Researcher: The target is the CUB domain-containing protein from Ridgeia piscesae.

Target sequence: MANTLTAQCRLMAIVLVIGHVKSQLGPCNGGTGLLTAPEGQIGRRTSSVNYDMTCQWKIEVDKGKRVGLHFSSIDIRECSRCSCGILNIYDGSKTSSPMIDSLCGNYPHDDITSSENTVFLYYEVHSGMRSGFTIEYSITSGHVVEIDQQAPPDEPADIIQFGLKIWDGVPAPVIA

Starting binder: QSEDDDDENDPDSPRGIIKSLFEILQDVRENGDKDSMDVLLDVKNAARRLAAKYPGSARVAAAAKLIRLYARKYGRQLQ

The predicted pose of the binder on its target:
Amino acid sequence: MANTLTAQCRLMAIVLVIGHVKSQLGPCNGGTGLLTAPEGQIGRRTSSVNYDMTCQWKIEVDKGKRVGLHFSSIDIRECSRCSCGILNIYDGSKTSSPMIDSLCGNYPHDDITSSENTVFLYYEVHSGMRSGFTIEYSITSGHVVEIDQQAPPDEPADIIQFGLKIWDGVPAPVIA
Amino acid sequence: QSEDDDDENDPDSPRGIIKSLFEILQDVRENGDKDSMDVLLDVKNAARRLAAKYPGSARVAAAAKLIRLYARKYGRQLQ
Repeated sequence: MANTLTAQCRLMAIVLVIGHVKSQLGPCNGGTGLLTAPEGQIGRRTSSVNYDMTCQWKIEVDKGKRVGLHFSSIDIRECSRCSCGILNIYDGSKTSSPMIDSLCGNYPHDDITSSENTVFLYYEVHSGMRSGFTIEYSITSGHVVEIDQQAPPDEPADIIQFGLKIWDGVPAPVIA
Repeated sequence: QSEDDDDENDPDSPRGIIKSLFEILQDVRENGDKDSMDVLLDVKNAARRLAAKYPGSARVAAAAKLIRLYARKYGRQLQ
């Protein structure tokens, strides 16, 4: 009886120490990088590892503010359907939030602005693939009315002809 | 990479690629489901590649941006 209680106390102490060490998981080794500063930088240096890697970040700024993302570099190994590596960006605090965009490759990407105060990023790259990216984020006073700049509110029934008019030199609608 | 040498019948020209990408977007809007998310990813990446290939072309930039905006909108709707 007494030895059983002492062993249980020692086991609980060992579990607390082990649990405390595990609470230091980083964004790419089982944890989520939490960023609450009004501005900062996230990403990975372009490199490769010998295992499939997943990384996650949550940006959460003050309520009533929005998060702006600027892609200062993107160098994610491009394979069909981003099957070698992908960066997913969510408008909210988790991967069940609406996806704003997903991408791979090494081409420039437009700035992104969240609808509210949180953005979640999910990054996955397969073993041996050179991949990296850098995003600078900041609080933006971005105006919500700019949502319609990304597409017309009443899009035409024939977007093919609408797009070809832009190409053929008809004066552009408000796109820029 | 001449903006003046645009063969409207050439599917590999910038205009032909733009047209094809809008055709895919129209189909996703009318018939898309969750399996279309991979197609929209291909469309967005193709638009980014085209803009990178013709960095001095304002009309490539405008059309590619519109394609990415529609692809993003439709992807959001399919979620």

Modeller: All structures and binding changes here are computational predictions, not experimental observations.

Researcher: What does swapping binder Arg48 to Pro, in helix 3, do?

Modeller: Predicted binding is greatly reduced. Arg48 lies against target Tyr107 and hydrogen-bonds to the target backbone at Cys104, Tyr107 and Pro108. The mutant has no reliable placement; proline cannot make those bonds and probably disrupts the helix.

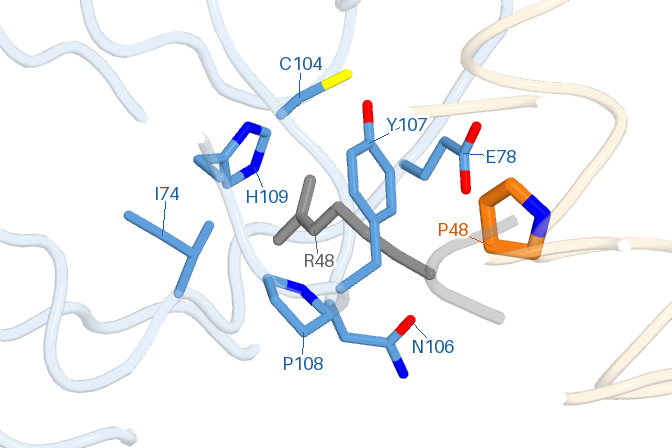
Arg48 to Pro is shown near target Cys104 and Tyr107, with the old side chain gray, the new orange and target residues blue. In every panel, a dashed line is a polar contact in that particular model; the text counts only contacts that most of the models share.

Researcher: And Leu66 to Tyr, in helix 4?

Modeller: Predicted binding is essentially unchanged. The larger ring keeps leucine's contact with target Phe162 and reaches Ile166, while binder Arg15 loses target Leu164. The start remains the working design.

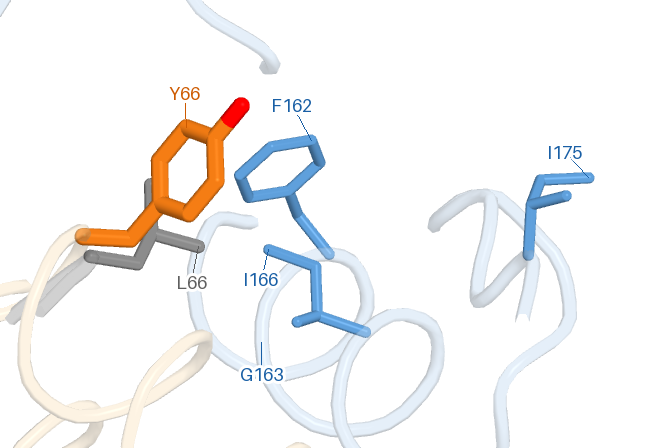
Leu66 to Tyr appears beside target Phe162 and Ile166.

Researcher: What about Arg59 to Tyr with Leu69 to Arg, both in helix 4?

Modeller: That mutant ranks worse. Position 59 still rests on target Trp167. Leu69 only grazes target Gln150, whereas arginine touches Pro152 and bonds to the backbone of Ile147, Gln150 and Ala151. Binder Arg29 stops packing against target Ala157, but the contacts don't clearly explain the loss.

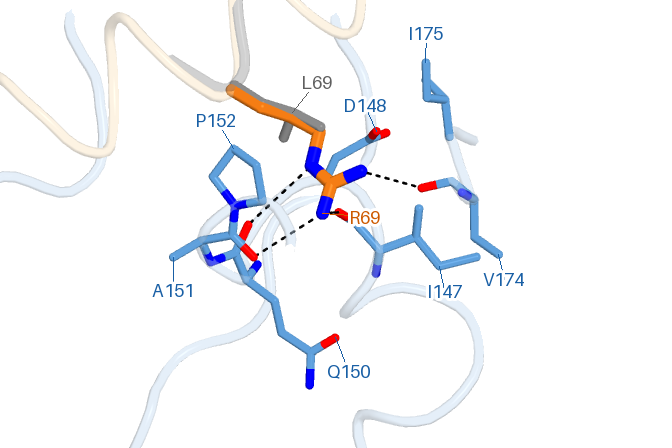
Leu69 to Arg is drawn with target Ile147, Gln150, Ala151 and Pro152.

Researcher: Arg48 to Tyr and Arg49 to Val, in helix 3?

Modeller: A large predicted loss, with no dependable bound arrangement. Both arginines normally touch target Tyr107, and Arg49 forms a salt bridge with target Glu78. This region probably favors long, positive side chains, though the swaps aren't separated.

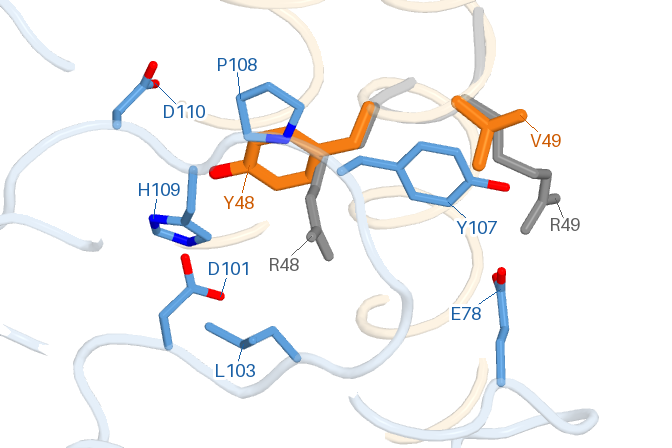
Arg48 to Tyr and Arg49 to Val are overlaid on the earlier pose, near target Glu78 and Tyr107.

Researcher: Leu41 to Ile, in the same helix?

Modeller: Predicted binding is improved, and Ile41 enters the working design. Both residues touch target Arg81, Cys82 and Ser102. Binder Asp42 gains hydrogen bonds to target Ser80 and the Arg81 backbone, while binder Asp38 loses its salt bridge to Arg81. Branching nearer the backbone may seat the helix more favorably.

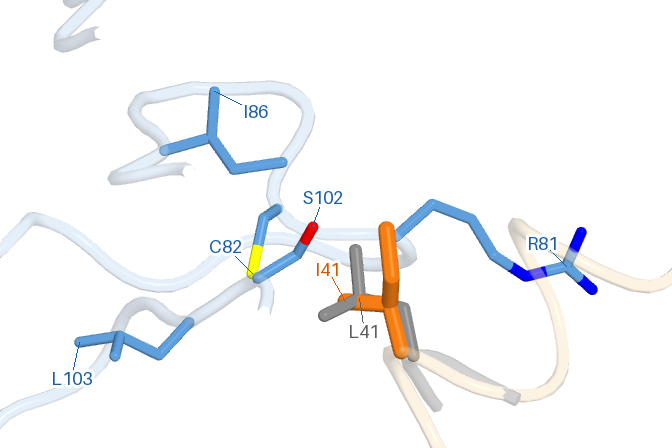
Leu41 to Ile is shown against target Arg81, Cys82 and Ser102.

Researcher: Asp38 to Asn in helix 3, with Gln79 to Phe at the binder's tail?

Modeller: It is a poorer predicted binder. Position 38 lets go of target Arg81, and position 79 trades a hydrogen bond to target Met99's backbone for nonpolar contact with Pro98. Binder Ile41 also leaves target Arg81 and Cys82 for Met99. New backbone bonds elsewhere apparently don't compensate.

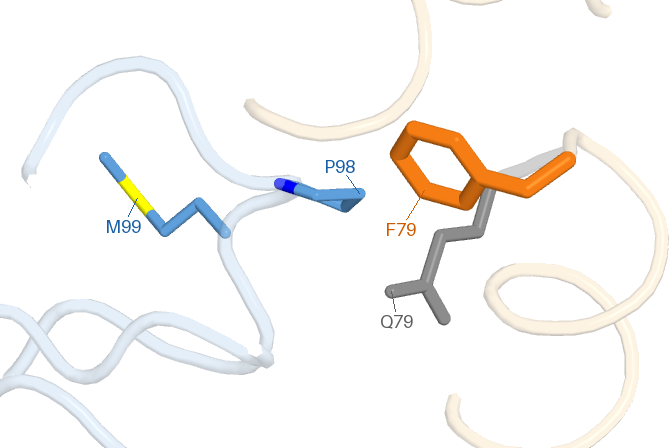
Gln79 to Phe appears near target Pro98 and Met99, with the old binder overlaid on the new pose.

Researcher: Asp42 to Trp in helix 3, plus Arg59 to His?

Modeller: Predicted binding is reduced. Tryptophan gives up Asp42's salt bridge to target Arg81 and its hydrogen bonds, finding no stable partner. His59 stays on target Trp167 and adds a backbone bond, so the missing acid is the likelier cause.

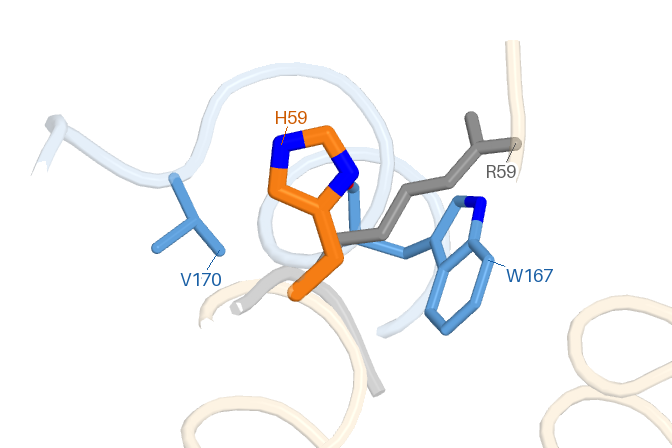
Arg59 to His is drawn beside target Trp167 and Val170.

Researcher: Asn45 to Gln in helix 3, with Arg59 to Lys?

Modeller: A predicted gain, and both join the working design. Asn45 hardly reaches the target; the longer glutamine touches its Cys82 and Cys104 and hydrogen-bonds to Glu78 and the Cys104 backbone. Lys59 keeps target Trp167 and bonds to its backbone. Binder Arg48 exchanges bonds to target Cys104 and Tyr107 for Asp101 and Ser102. Neither swap can take sole credit.

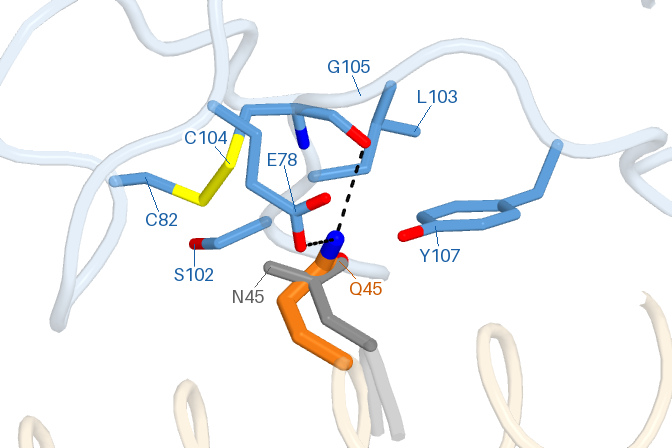
Asn45 to Gln is shown among target Glu78, Cys82 and Cys104.

Researcher: Lys19 to Arg, in helix 2?

Modeller: It ranks about the same and isn't kept. Either long, positive side chain lies against target Leu164.

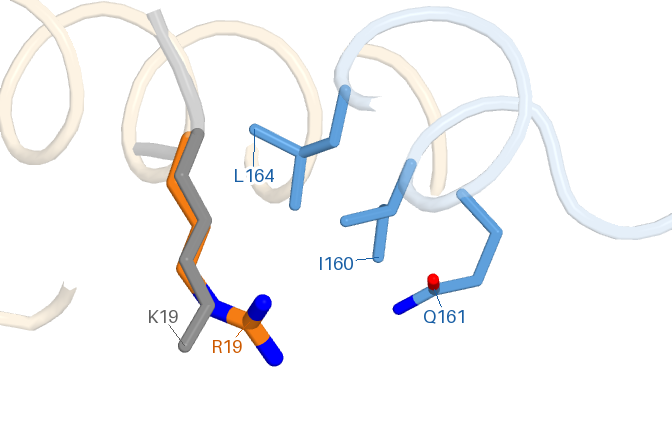
Lys19 to Arg appears near target Ile160, Gln161 and Leu164.

Researcher: How about Arg49 to Ile, with Ala62 to Pro in helix 4?

Modeller: The mutant ranks far worse and cannot be placed confidently. Isoleucine cannot replace the salt bridge to target Glu78. Ala62 has no lasting target contact, but proline could distort its helix. Either may be responsible.

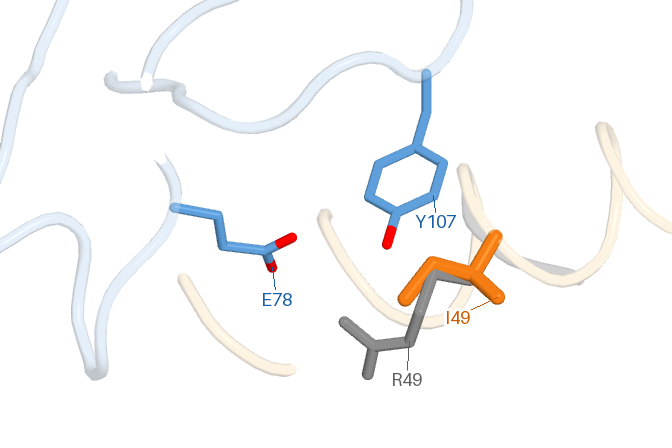
Arg49 to Ile is drawn with target Glu78 and Tyr107.

Researcher: Glu8 to Asp in helix 1, together with Lys19 to Arg?

Modeller: Predicted binding is unchanged, so neither is kept. Neither acid at 8 engages the target, and position 19 retains target Leu164. A new contact between binder Arg76 and target Met99 brings no evident benefit.

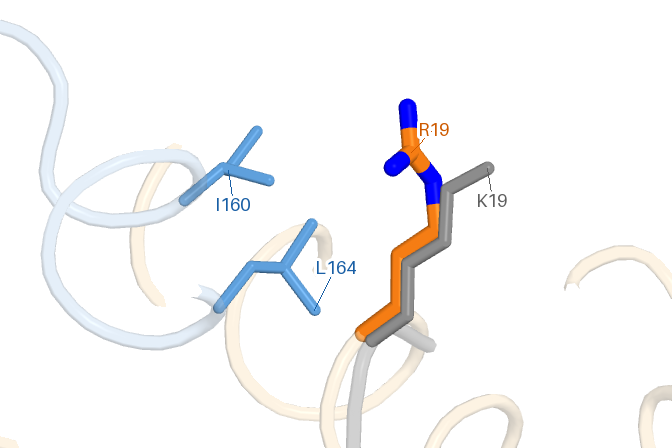
Lys19 to Arg is shown beside target Ile160 and Leu164.

Researcher: Val39 to Glu and Ala52 to Gly, both in helix 3?

Modeller: A predicted loss. Position 39 only brushes target Arg81 either way. Glycine removes the methyl group touching target Tyr107 and may loosen the helix. Binder Arg48 also loses its salt bridge to target Asp101, while gaining contact with His109.

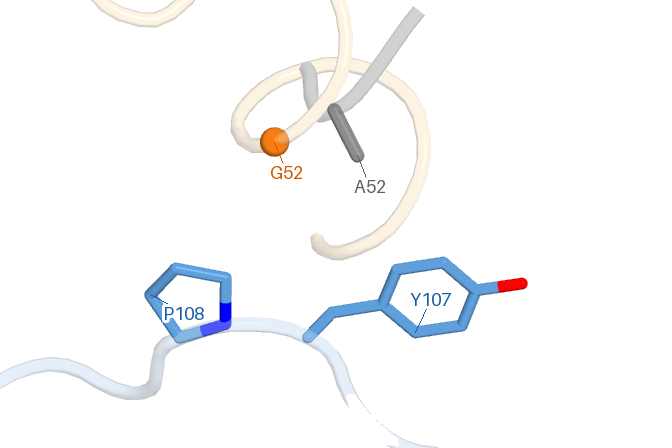
Ala52 to Gly appears next to target Tyr107 and Pro108.

Researcher: Asp6 to Phe, in helix 1?

Modeller: The ranking holds level, and the working design stays. Neither side chain has a steady target partner, although binder Leu69 now touches target Gln150.

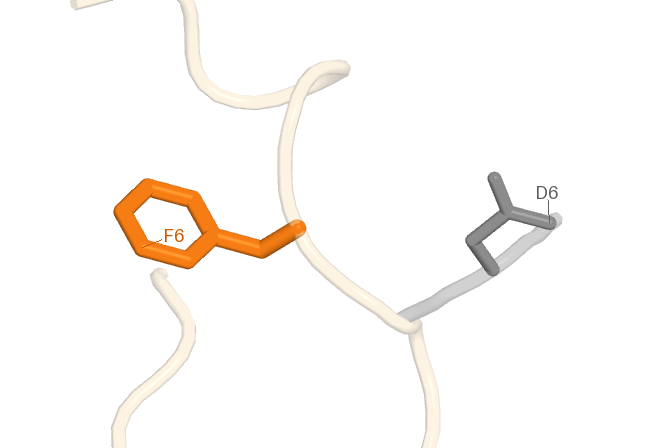
Asp6 to Phe is shown with the old binder overlaid on the new pose and no target residue close enough to draw.

Researcher: Leu66 to Tyr with Ile67 to Val, in helix 4?

Modeller: This is a better predicted binder and becomes the working design. Tyr66 keeps target Pro152 and Phe162 and exchanges Ile175 for Ile166. Position 67 makes no stable target contact either way. Target Ser102 gains a hydrogen bond from binder Lys44 and loses contact with binder Ile41. Tyr66 alone is neutral in the starting design, so the smaller neighbor or the earlier swaps may matter.

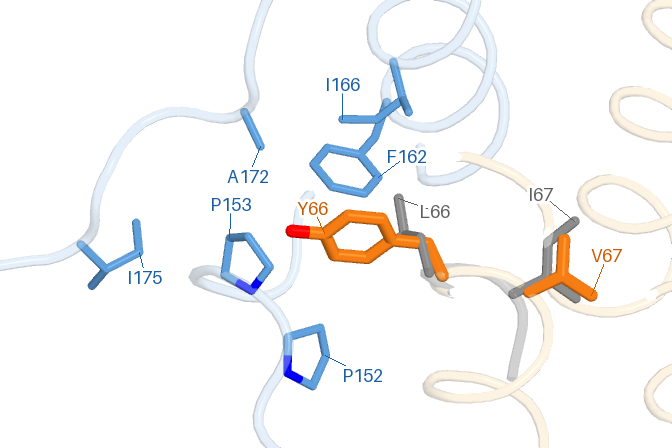
Leu66 to Tyr and Ile67 to Val are drawn with target Pro152, Phe162 and Ile166.

Researcher: Lys19 to Arg, now with Lys73 to Arg in helix 4?

Modeller: Predicted binding is reduced. Position 19 keeps target Leu164; position 73 keeps its salt bridge to target Glu155 and adds packing there and on Ala151. Binder Lys44 and Gln79 lose hydrogen bonds to target Ser102 and Ser97, respectively. Arg19's earlier neutrality makes Arg73 the likelier cause.

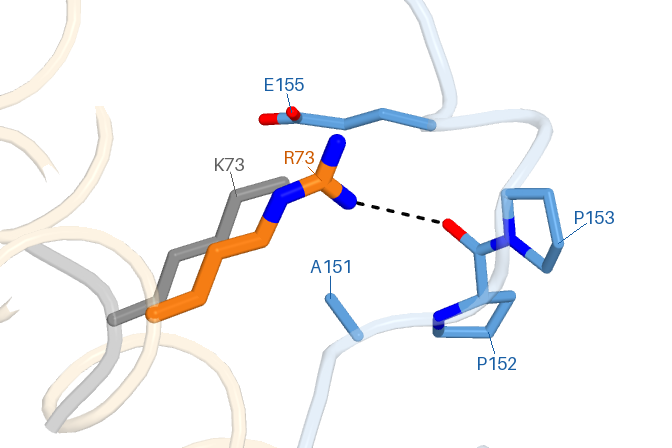
Lys73 to Arg appears beside target Ala151 and Glu155.

Researcher: Lys34 to Ala in helix 3, and Val60 to Pro in helix 4?

Modeller: The predicted loss is large. Position 34 has no steady target contact before or after. Val60 rests against target Trp167, which proline scarcely reaches. The binder shifts, and despite new contacts elsewhere, its Pro14 and Arg15 also leave Trp167. Proline plausibly distorts the site holding that ring.

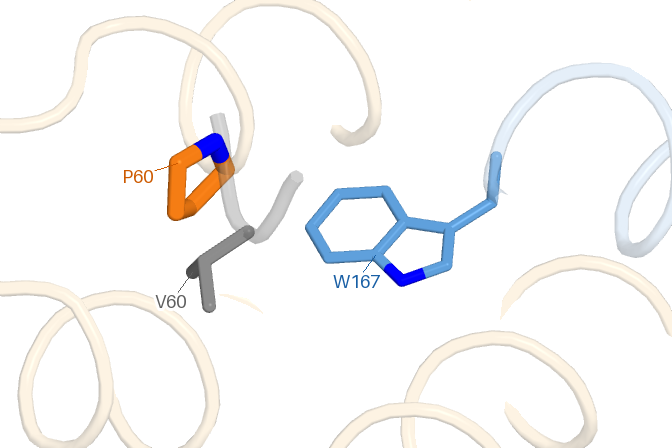
Val60 to Pro is shown with target Trp167.

Researcher: Arg49 to Ile with Lys59 to Tyr?

Modeller: It is a far poorer predicted binder, with no trustworthy placement. The swaps remove the arginine paired with target Glu78 and the lysine bonded to target Trp167's backbone. Every mutant replacing Arg49 suffers similarly, suggesting it matters, though it never changes alone.

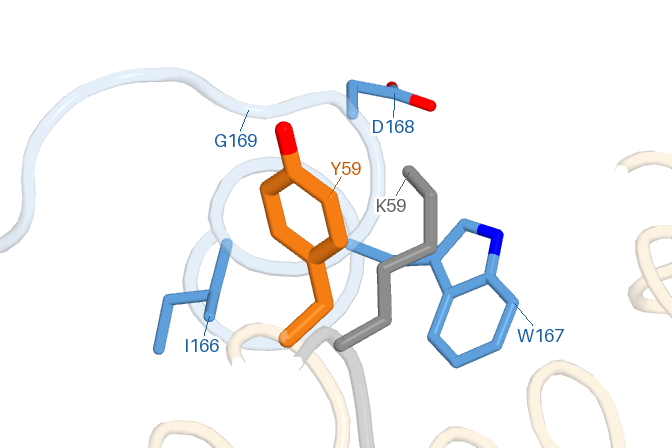
Lys59 to Tyr is drawn near target Trp167 and Asp168.

Researcher: Which design is best overall?

Modeller: The one carrying Leu41 to Ile, Asn45 to Gln, Arg59 to Lys, Leu66 to Tyr and Ile67 to Val. It ranks far better than the start, with a confidently predicted interface.

Final binder: QSEDDDDENDPDSPRGIIKSLFEILQDVRENGDKDSMDVLIDVKQAARRLAAKYPGSAKVAAAAKYVRLYARKYGRQLQ

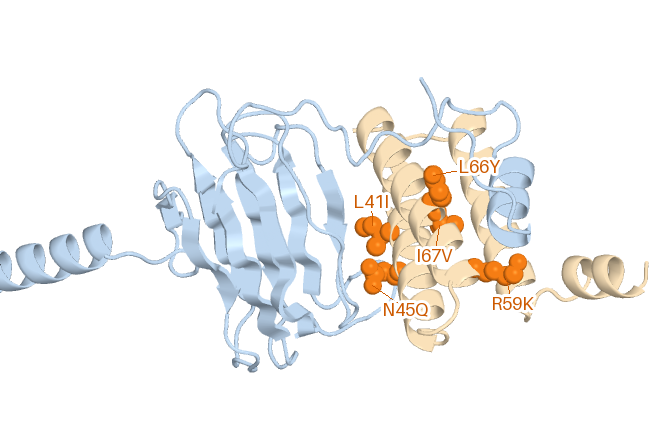
The final complex shows the target in pale blue, the binder in pale orange and the changed side chains as orange spheres.

Researcher: So what does this target want from a binder?

Modeller: The predictions favor nonpolar packing along the target helix spanning Ile159 to Trp167. Binder Phe22 covers target Ile159 and Ile160, binder Tyr66 and Tyr70 meet target Phe162, and binder Pro14, Arg15, Ile18, Lys59 and Val60 surround target Trp167. Nearby, binder Gln26 bonds to the target backbone, and binder Arg29 and Lys73 pair with target Glu155.

Along binder helix 3, they favor isoleucine at 41 amid matched polar groups: an acid at 42 for target Arg81, glutamine's reach at 45, and positive side chains at 44, 48 and 49 for target Asp101 and Glu78. They disfavor proline within helices 3 and 4, and probably glycine at 52, arginine at 73 and nonpolar replacements at 42, 48 or 49, though much of that evidence comes from paired swaps. Extra contacts alone don't ensure a predicted gain.